Fitting a nanobody to the helices and strand edge of an acylphosphatase

This site on acylphosphatase from Limosilactobacillus posed a mixed chemical problem. Two helices presented hydrophobic side chains among polar and charged ones, while a neighbouring strand offered backbone hydrogen-bonding groups beside an acidic loop. A binder had to cover the nonpolar patches without burying an unpaired charge or leaving polar groups stripped of water.

Target sequence: MVNVQLTITGHVQGVGFRWGTLKLAQELGITGFVRNQADGTVYVEAQGSDKVVAAFIRRLAAGPTPYAIVDRIRQTAAPLADYDDRFTVRP

Starting nanobody sequence: QVQLVESGGALVQPGGSLRLSCAASGFTGSIGVMRWYRQAPGKEREWVAYIVAIIDYTSYEDSVKGRFTISRDDARNTVYLQMNSLKPEDTAVYYCAKNVIVSRYSSYRSWGQGTQVTVSS

Predicted structure:
């Protein structure tokens, strides 16, 4: 089990990115959350097994929706947390 | 509406085996992610195993690794938990669960009714 913090830069707000991320996380059993940040980036915390988290990041980088353009994902390791086995969208 | 029905719980002797089933309905497409939990008397419900259908990946809680195997039958929308080398500590009600998205900010977890597994001589 790993937990990662992701900061996603690009054309990523106003393009259904958070909804696409939620659906992807549900397909992969990722727990955590996604939110928009005031600087125009998207922030994600993603927890799961190594293989599942790697697949999640790869799919996010390709854009979880047709209109999203991901320029960069900055990844930082984080302590394991309790997300109640859920992935949520935060305002 | 997603519905889950567990079956296969029984009384078995230590060292025995059981196969639990979780029949899922009320959705279209693949089973997605399905999870097994268990709850022993007087204890919190704990995660046991899950399956991620899209990448054919399974994962297990440490105390059951090598003894339990989760698998699926996509044609029947059914997930199985094969439990081998059962110990008295495995005595619990076993539940399957599926997280269901309703909308961007609304989701729920669908639970089965549970099936009792008892390991004693």
């Amino acid at each position: 089990m790993v937990n990662v913090q992701l900061t996603i830069t690009g054309h990523v707000q106003g393009v259904g990115f958070r909804w696409g991320t939620l659906k992807l996380a549900q397909e992969l059993g990722i727990t955590g959350f996604v939110r928009n940040q005031a600087d125009g980036t998207v922030y994600v915390e993603a927890q799961g097994s190594d293989k599942v988290v790697a697949a999640f990041i790869r799919r996010l980088a390709a854009g979880p929706t047709p209109y999203a353009i991901v320029d960069r994902i900055r990844q930082t390791a984080a302590p394991l947390a309790d997300y109640d086995d859920r992935f949520t969208v935060r305002p | 509406q997603v519905q889950l029905v567990e079956s296969g719980g029984a009384l078995v002797q230590p060292g025995g085996s059981l196969r639990l089933s979780c029949a899922a309905s009320g959705f279209t497409g693949s089973i997605g992610v399905m999870r097994w939990y268990r709850q022993a008397p007087g204890k919190e419900r704990e995660w046991v195993a899950y399956i991620v259908a899209i990448i054919d990946y399974t994962s297990y809680e440490d105390s059951v690794k090598g003894r339990f195997t989760i698998s699926r039958d996509d044609a029947r929308n059914t997930v199985y938990l094969q439990m081998n080398s059962l110990k008295p500590e495995d005595t619990a009600v076993y539940y399957c669960a599926k997280n269901v998205i309703v909308s961007r900010y609304s989701s729920y977890r669908s639970w089965g009714q549970g099936t009792q597994v008892t390991v004693s001589s």

At the start, the binder's second complementarity-determining loop, CDR2, lay against the target around L28 and V52. CDR3 reached across target W19, L22 and Q26 to the stretch from D84 to P91. Each candidate carried one or two binder mutations and was compared with the incumbent, the best design up to that point. All structures and changes in binding came from computer prediction, and none was measured experimentally.

Candidate 1. S103Y was expected to weaken binding. The small CDR3 serine had only grazed target W19 and L22, and with tyrosine in its place the binder could not be positioned reliably. The ring may have been too bulky for that spot, and the starting design remained the incumbent.

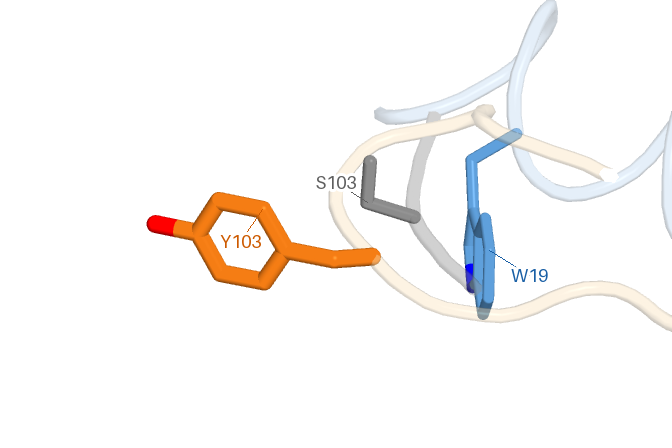
S103Y beside target W19, with the old side chain in gray, the new one in orange and the target in blue. These views use one predicted model apiece and draw its polar contacts as dashes; the text follows the consensus of the predictions, so the two can differ.

Candidate 2. Against the target, the Y57H form was predicted to perform better than the incumbent. The CDR2 tyrosine had hydrogen-bonded to target S49 and rested against S49, K51 and V52. Histidine kept the bond and the contacts with K51 and V52, so a smaller polar ring could apparently do much the same job, although no new contact explained the gain. Y57H was carried forward.

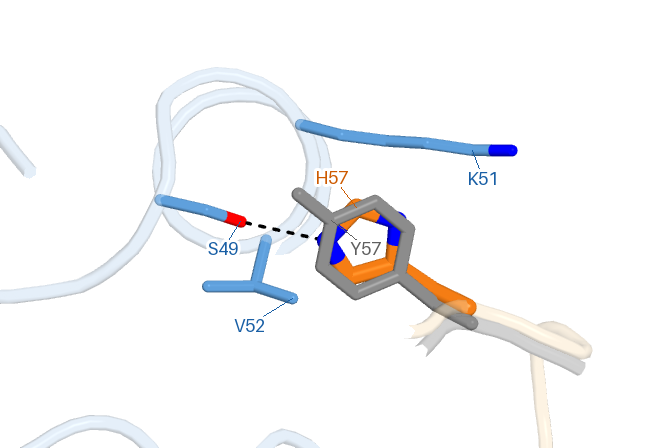
Y57H with target S49, K51 and V52.

Candidate 3. After I55W, the modelled binder likely bound far more loosely. The CDR2 isoleucine had nestled among target L28, K51 and V52, whereas the tryptophan version had no dependable placement. This largely nonpolar patch probably lacked room for an indole, and isoleucine stayed.

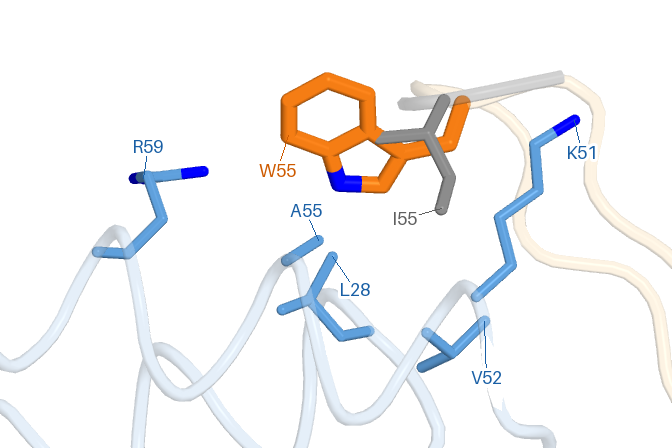
I55W among target L28, K51, V52, A55 and R59.

Candidate 4. V33I with Y108S left the nanobody a much weaker binder in the prediction. Binder V33 in CDR1 had leaned on target G29, and Y108 in CDR3 had just brushed target R86. No trustworthy complex emerged, so crowding by the extra carbon could not be separated from loss of the aromatic ring. Both mutations were dropped.

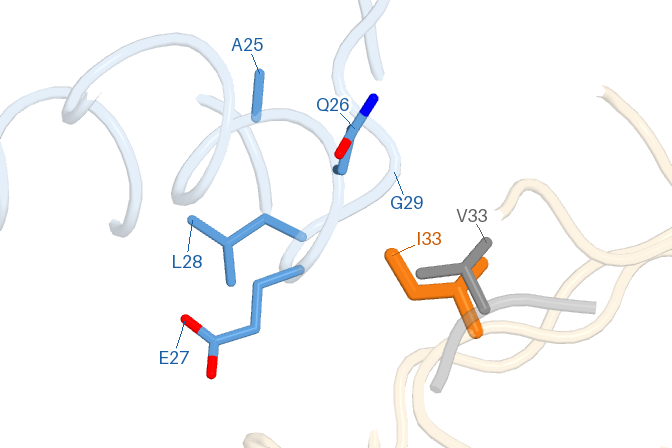
V33I next to the target stretch from A25 to G29.

Candidate 5. All told, the I54L and R104E variant was computed to bind the target more strongly. Leucine kept the isoleucine's contact with target E27 and also reached L28 and R59. Glutamate lay against target W19 and V89 as arginine had, but no longer placed a positive charge near target R18. Broader packing, relief of repulsion or both could have helped, and the pair entered the incumbent.

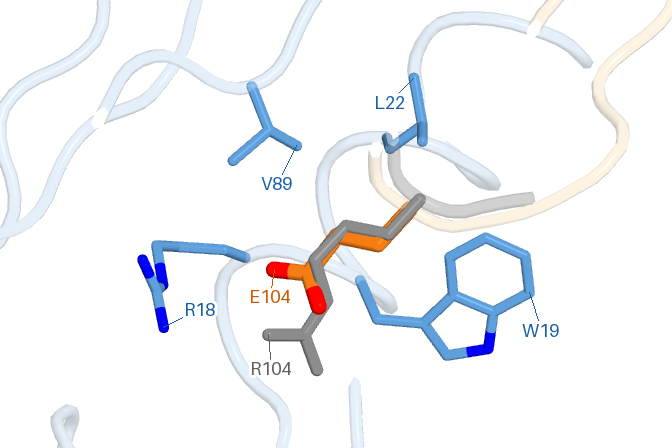
R104E with target R18, W19, L22 and V89.

Candidate 6. I55Q with H57D was expected to weaken binding sharply. Glutamine still touched target L28 and V52 and added a backbone hydrogen bond to K51, while aspartate kept the bond to target S49 but lost the ring's contact with K51. Elsewhere, binder L54 left target L28 and R59, and binder R109 lost a salt bridge to target D84. The added polarity may have been costly to bury, and neither mutation was kept.

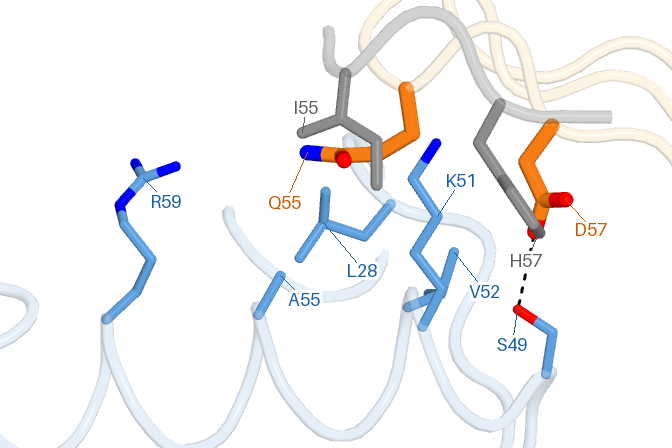
I55Q and H57D near target L28, S49, K51 and V52.

Candidate 7. The S107T form performed worse than the incumbent in the prediction. Serine had hydrogen-bonded to target R86, whereas threonine met target Q26 and bonded to the backbone of F87. The binder gained other contacts too, but its R35, Y37 and Y50 lost hydrogen bonds to target G29, D85 and S49, respectively. This mixed exchange offered no clear cause, and serine was retained.

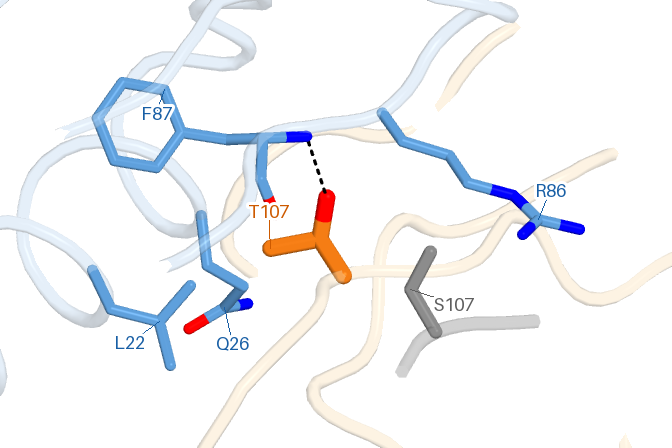
S107T with target L22, Q26, R86 and F87, the old binder overlaid on the new pose.

Candidate 8. After N99D and I101P, the binder was predicted to hold far more loosely. Binder N99 had formed hydrogen bonds with target Q26 and D85, and I101 had covered target W19, L22 and Q26. The variant could not be placed with confidence. Aspartate may have been repelled by D85, or proline may have distorted CDR3, and both were discarded.

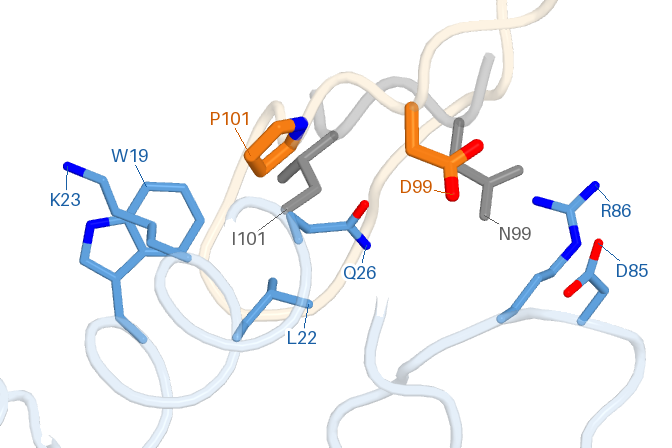
N99D and I101P near target W19, L22, Q26 and D85.

Candidate 9. Y108G left the nanobody a stronger predicted binder. Neither residue touched the target steadily, so the effect was presumably indirect, perhaps through glycine's freer backbone. Binder Y105 gained a backbone-to-backbone hydrogen bond with target V89, N99 bonded to the backbone of target Q26, and I55 reached target A55. Meanwhile, binder V33 and R35 released target G29, and Y37 released target D85. The glycine was carried forward.

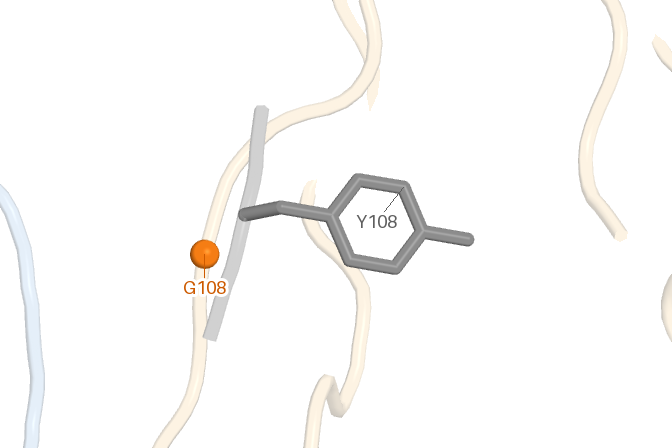
Y108G, with the old binder overlaid on the new pose and no target residue near enough to draw.

Candidate 10. Overall, the I101V variant was computed to bind the target more weakly. Isoleucine had spanned target W19, L22 and Q26, but valine, one carbon shorter, reached only W19 and Q26. Losing the hydrophobic contact with L22 was the probable cost, and the incumbent stood.

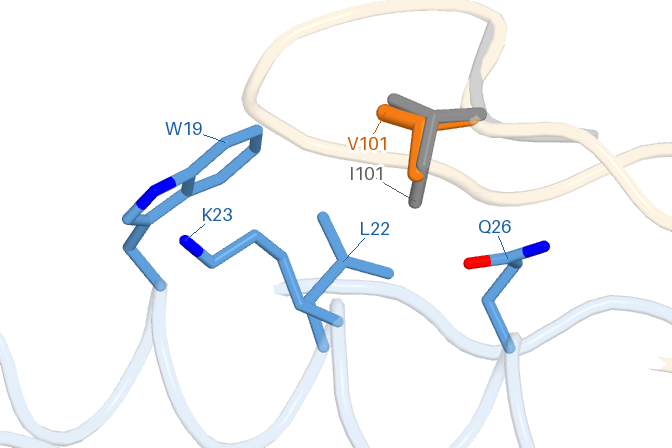
I101V against target W19, L22, K23 and Q26.

Candidate 11. S103W with S107L was expected to weaken binding greatly. Binder S103 had sat at the fringe of target W19 and L22, while S107 by now touched target Q26 and hydrogen-bonded with R86 and the backbone of F87. No reliable arrangement was found for the variant. Both replacements added bulk, and leucine lacked serine's hydroxyl, so either could have spoiled the fit. Both serines stayed.

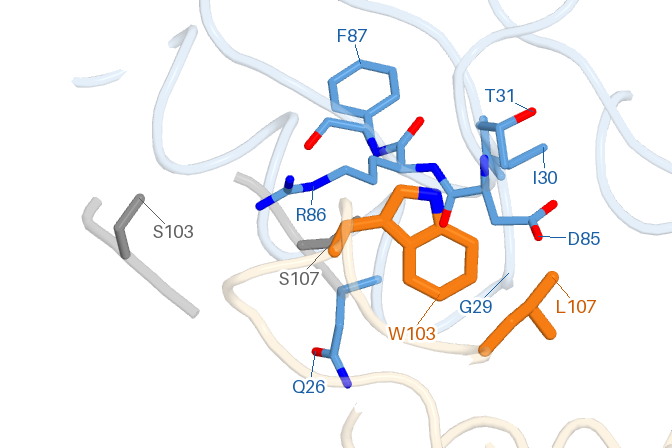
S103W and S107L overlaid on the earlier design's pose, with target residues including Q26, D85, R86 and F87.

Candidate 12. The form carrying H57Y and R109Y was predicted to outperform the incumbent. Histidine at 57 had by then touched only target K51, and the restored tyrosine covered S49, K51 and V52. Tyrosine at 109 still lay against target D85, though without arginine's salt bridge, and binder N99 lost its bond to the backbone of target Q26. Wider aromatic packing may have outweighed those losses. Both mutations were adopted, with their separate contributions unknown.

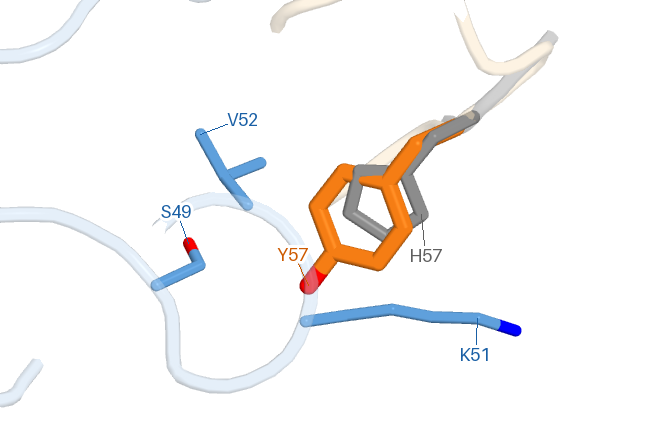
H57Y with target S49, K51 and V52.

Candidate 13. After V100N, the modelled binder likely bound more loosely. Valine and asparagine alike made only glancing contact with target Q26, so the contacts did not explain the decline. Valine remained in place.

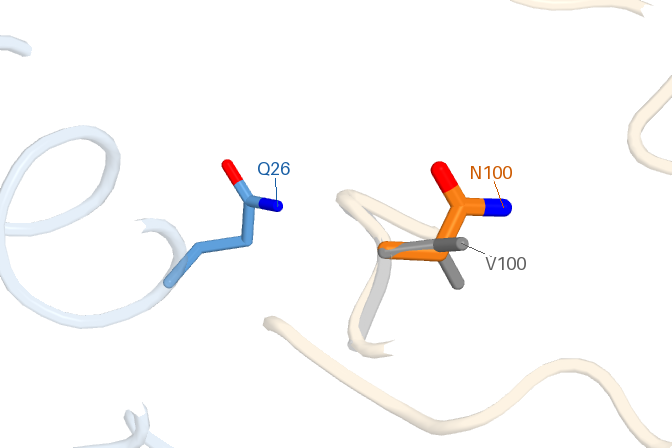
V100N beside target Q26.

Candidate 14. K98N with Y105W left the nanobody a far weaker binder by computation. Position 98 lost its faint contact with target Q26, while tryptophan preserved tyrosine's packing and backbone pairing with target V89. Binder R35 even regained its bond to target G29. These modest changes did not account for so large a drop, and the pair was set aside.

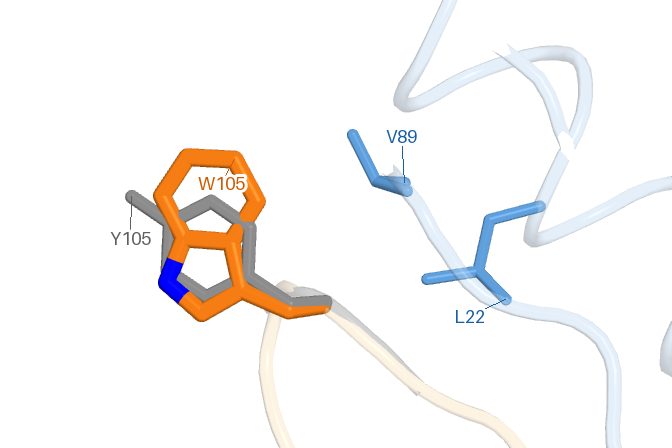
Y105W with target L22 and V89.

Candidate 15. All told, the L54I variant was predicted to bind about as well as the incumbent. Leucine had touched target L28 and R59, and isoleucine touched E27 and L28, so either isomer seemed adequate. This hinted that R104E had supplied the gain in candidate 5, although the rest of the binder had since changed. The incumbent kept leucine.

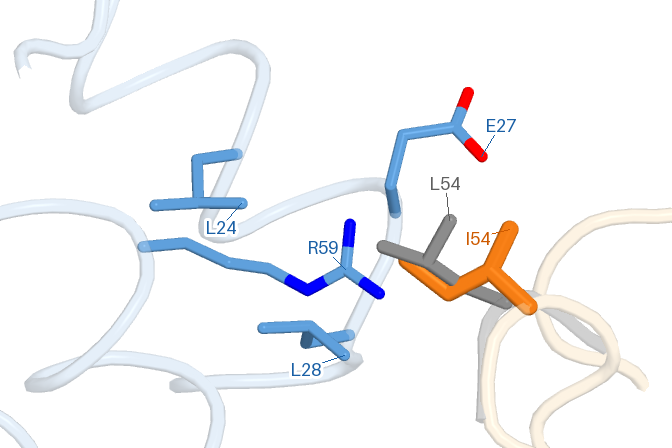
L54I among target L24, E27, L28 and R59.

Candidate 16. V52Q in the binder was expected to weaken binding severely. Glutamine retained valine's contact with target L28 and added hydrogen bonds to the backbone of E27 and L28. However, binder Y50 lost its bond to target S49, L54 left target R59, and I55 left target L28. The longer polar side chain apparently made its bonds at the expense of its CDR2 neighbours, and it was not kept.

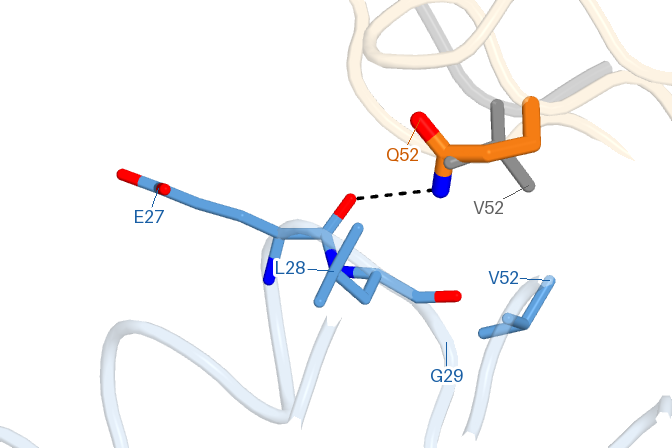
Binder V52Q with target E27, L28, G29 and V52.

Candidate 17. Against the target, the Y105P form was predicted to perform far worse than the incumbent. Proline maintained the packing and backbone bond with target V89 and added contacts with W19 and L22, while binder N99 and S106 also gained contacts. The contacts thus failed to explain the result, though proline's rigid ring may have strained CDR3. Tyrosine stayed.

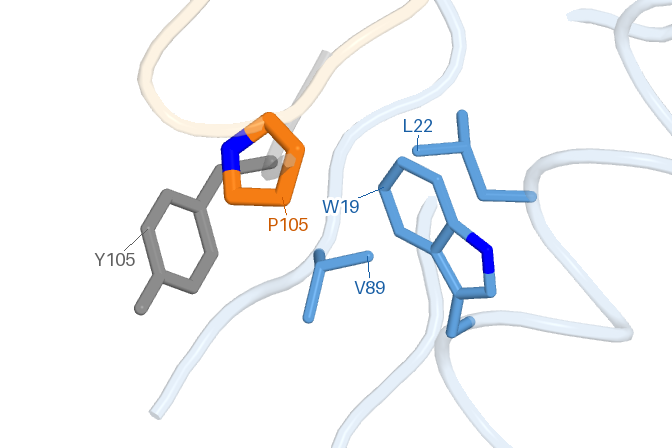
Y105P with target W19, L22 and V89.

Candidate 18. After Y50I and V100Y, the binder was expected to hold much more loosely. Isoleucine could not supply the tyrosine's hydrogen bond to target S49, and binder Y57 also slipped off S49. Position 100 still only skimmed target Q26, although other CDR3 residues gained contacts. Disengagement from S49 was a plausible cause, but V100Y could have contributed, and both were dropped.

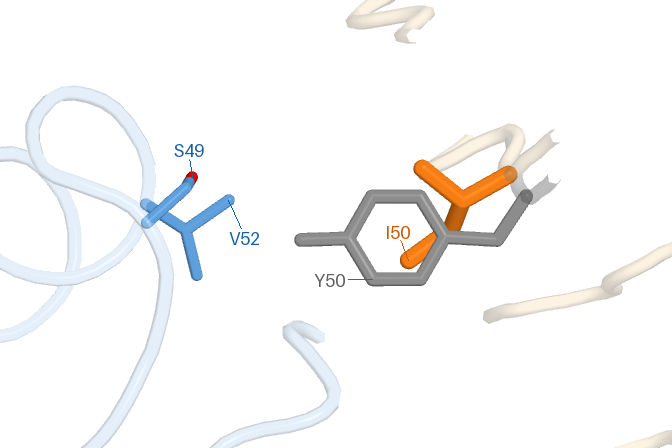
Y50I near target S49 and V52.

Candidate 19. I101L left the nanobody a roughly equal binder in the prediction. Leucine kept target L22 and Q26 but gave up W19, which binder E104 and Y105 picked up instead. Set beside I101V, this suggested that reaching L22 mattered more than the exact branching of the side chain. The incumbent retained isoleucine.

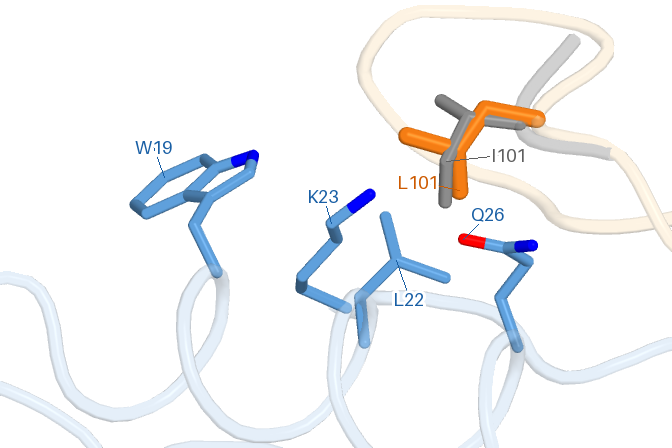
I101L against target W19, L22, K23 and Q26.

The best design overall was candidate 12, which carried I54L, R104E, Y108G and R109Y, with position 57 returned to its original tyrosine. It was predicted to bind far better than the starting nanobody, and its interface was modelled with confidence.

Final sequence: QVQLVESGGALVQPGGSLRLSCAASGFTGSIGVMRWYRQAPGKEREWVAYIVALIDYTSYEDSVKGRFTISRDDARNTVYLQMNSLKPEDTAVYYCAKNVIVSEYSSGYSWGQGTQVTVSS

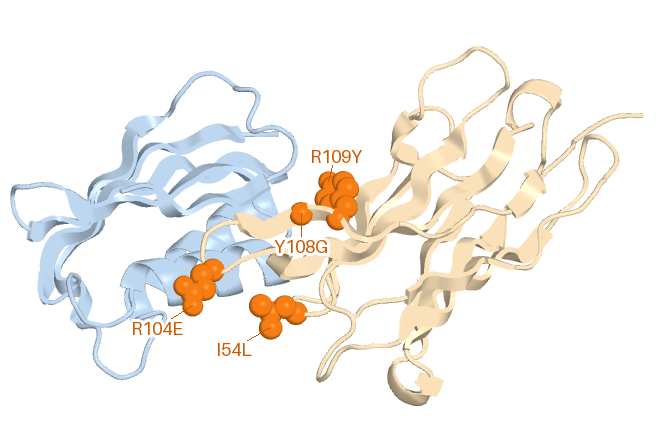
The final complex, with the target in pale blue, the binder in pale orange and side chains that differ from the start as orange spheres.

On the helices, the predictions favored medium-sized aliphatic side chains. Binder V33, V52, L54 and I55 gathered around target L28, flanked by Y50 bonding to target S49 and a ring at 57 covering target K51 and V52. Isoleucine or leucine served at 54, and likewise at 101, where both reached target L22. Along the strand, the favored design paired binder Y105 and S107 with the backbone of target V89 and F87 and set Y109 against target D85. Glycine was preferred to tyrosine at 108, and glutamate probably to arginine at 104, near target R18.

The predictions disfavored tryptophan at binder position 55, glutamine at 52, asparagine at 100, valine at 101, tyrosine at 103, proline at 105 and threonine at 107. Extra contacts alone did not ensure a better predicted binder. The target appeared to want well-sized nonpolar packing on its helices and a CDR3 free to lie along its strand.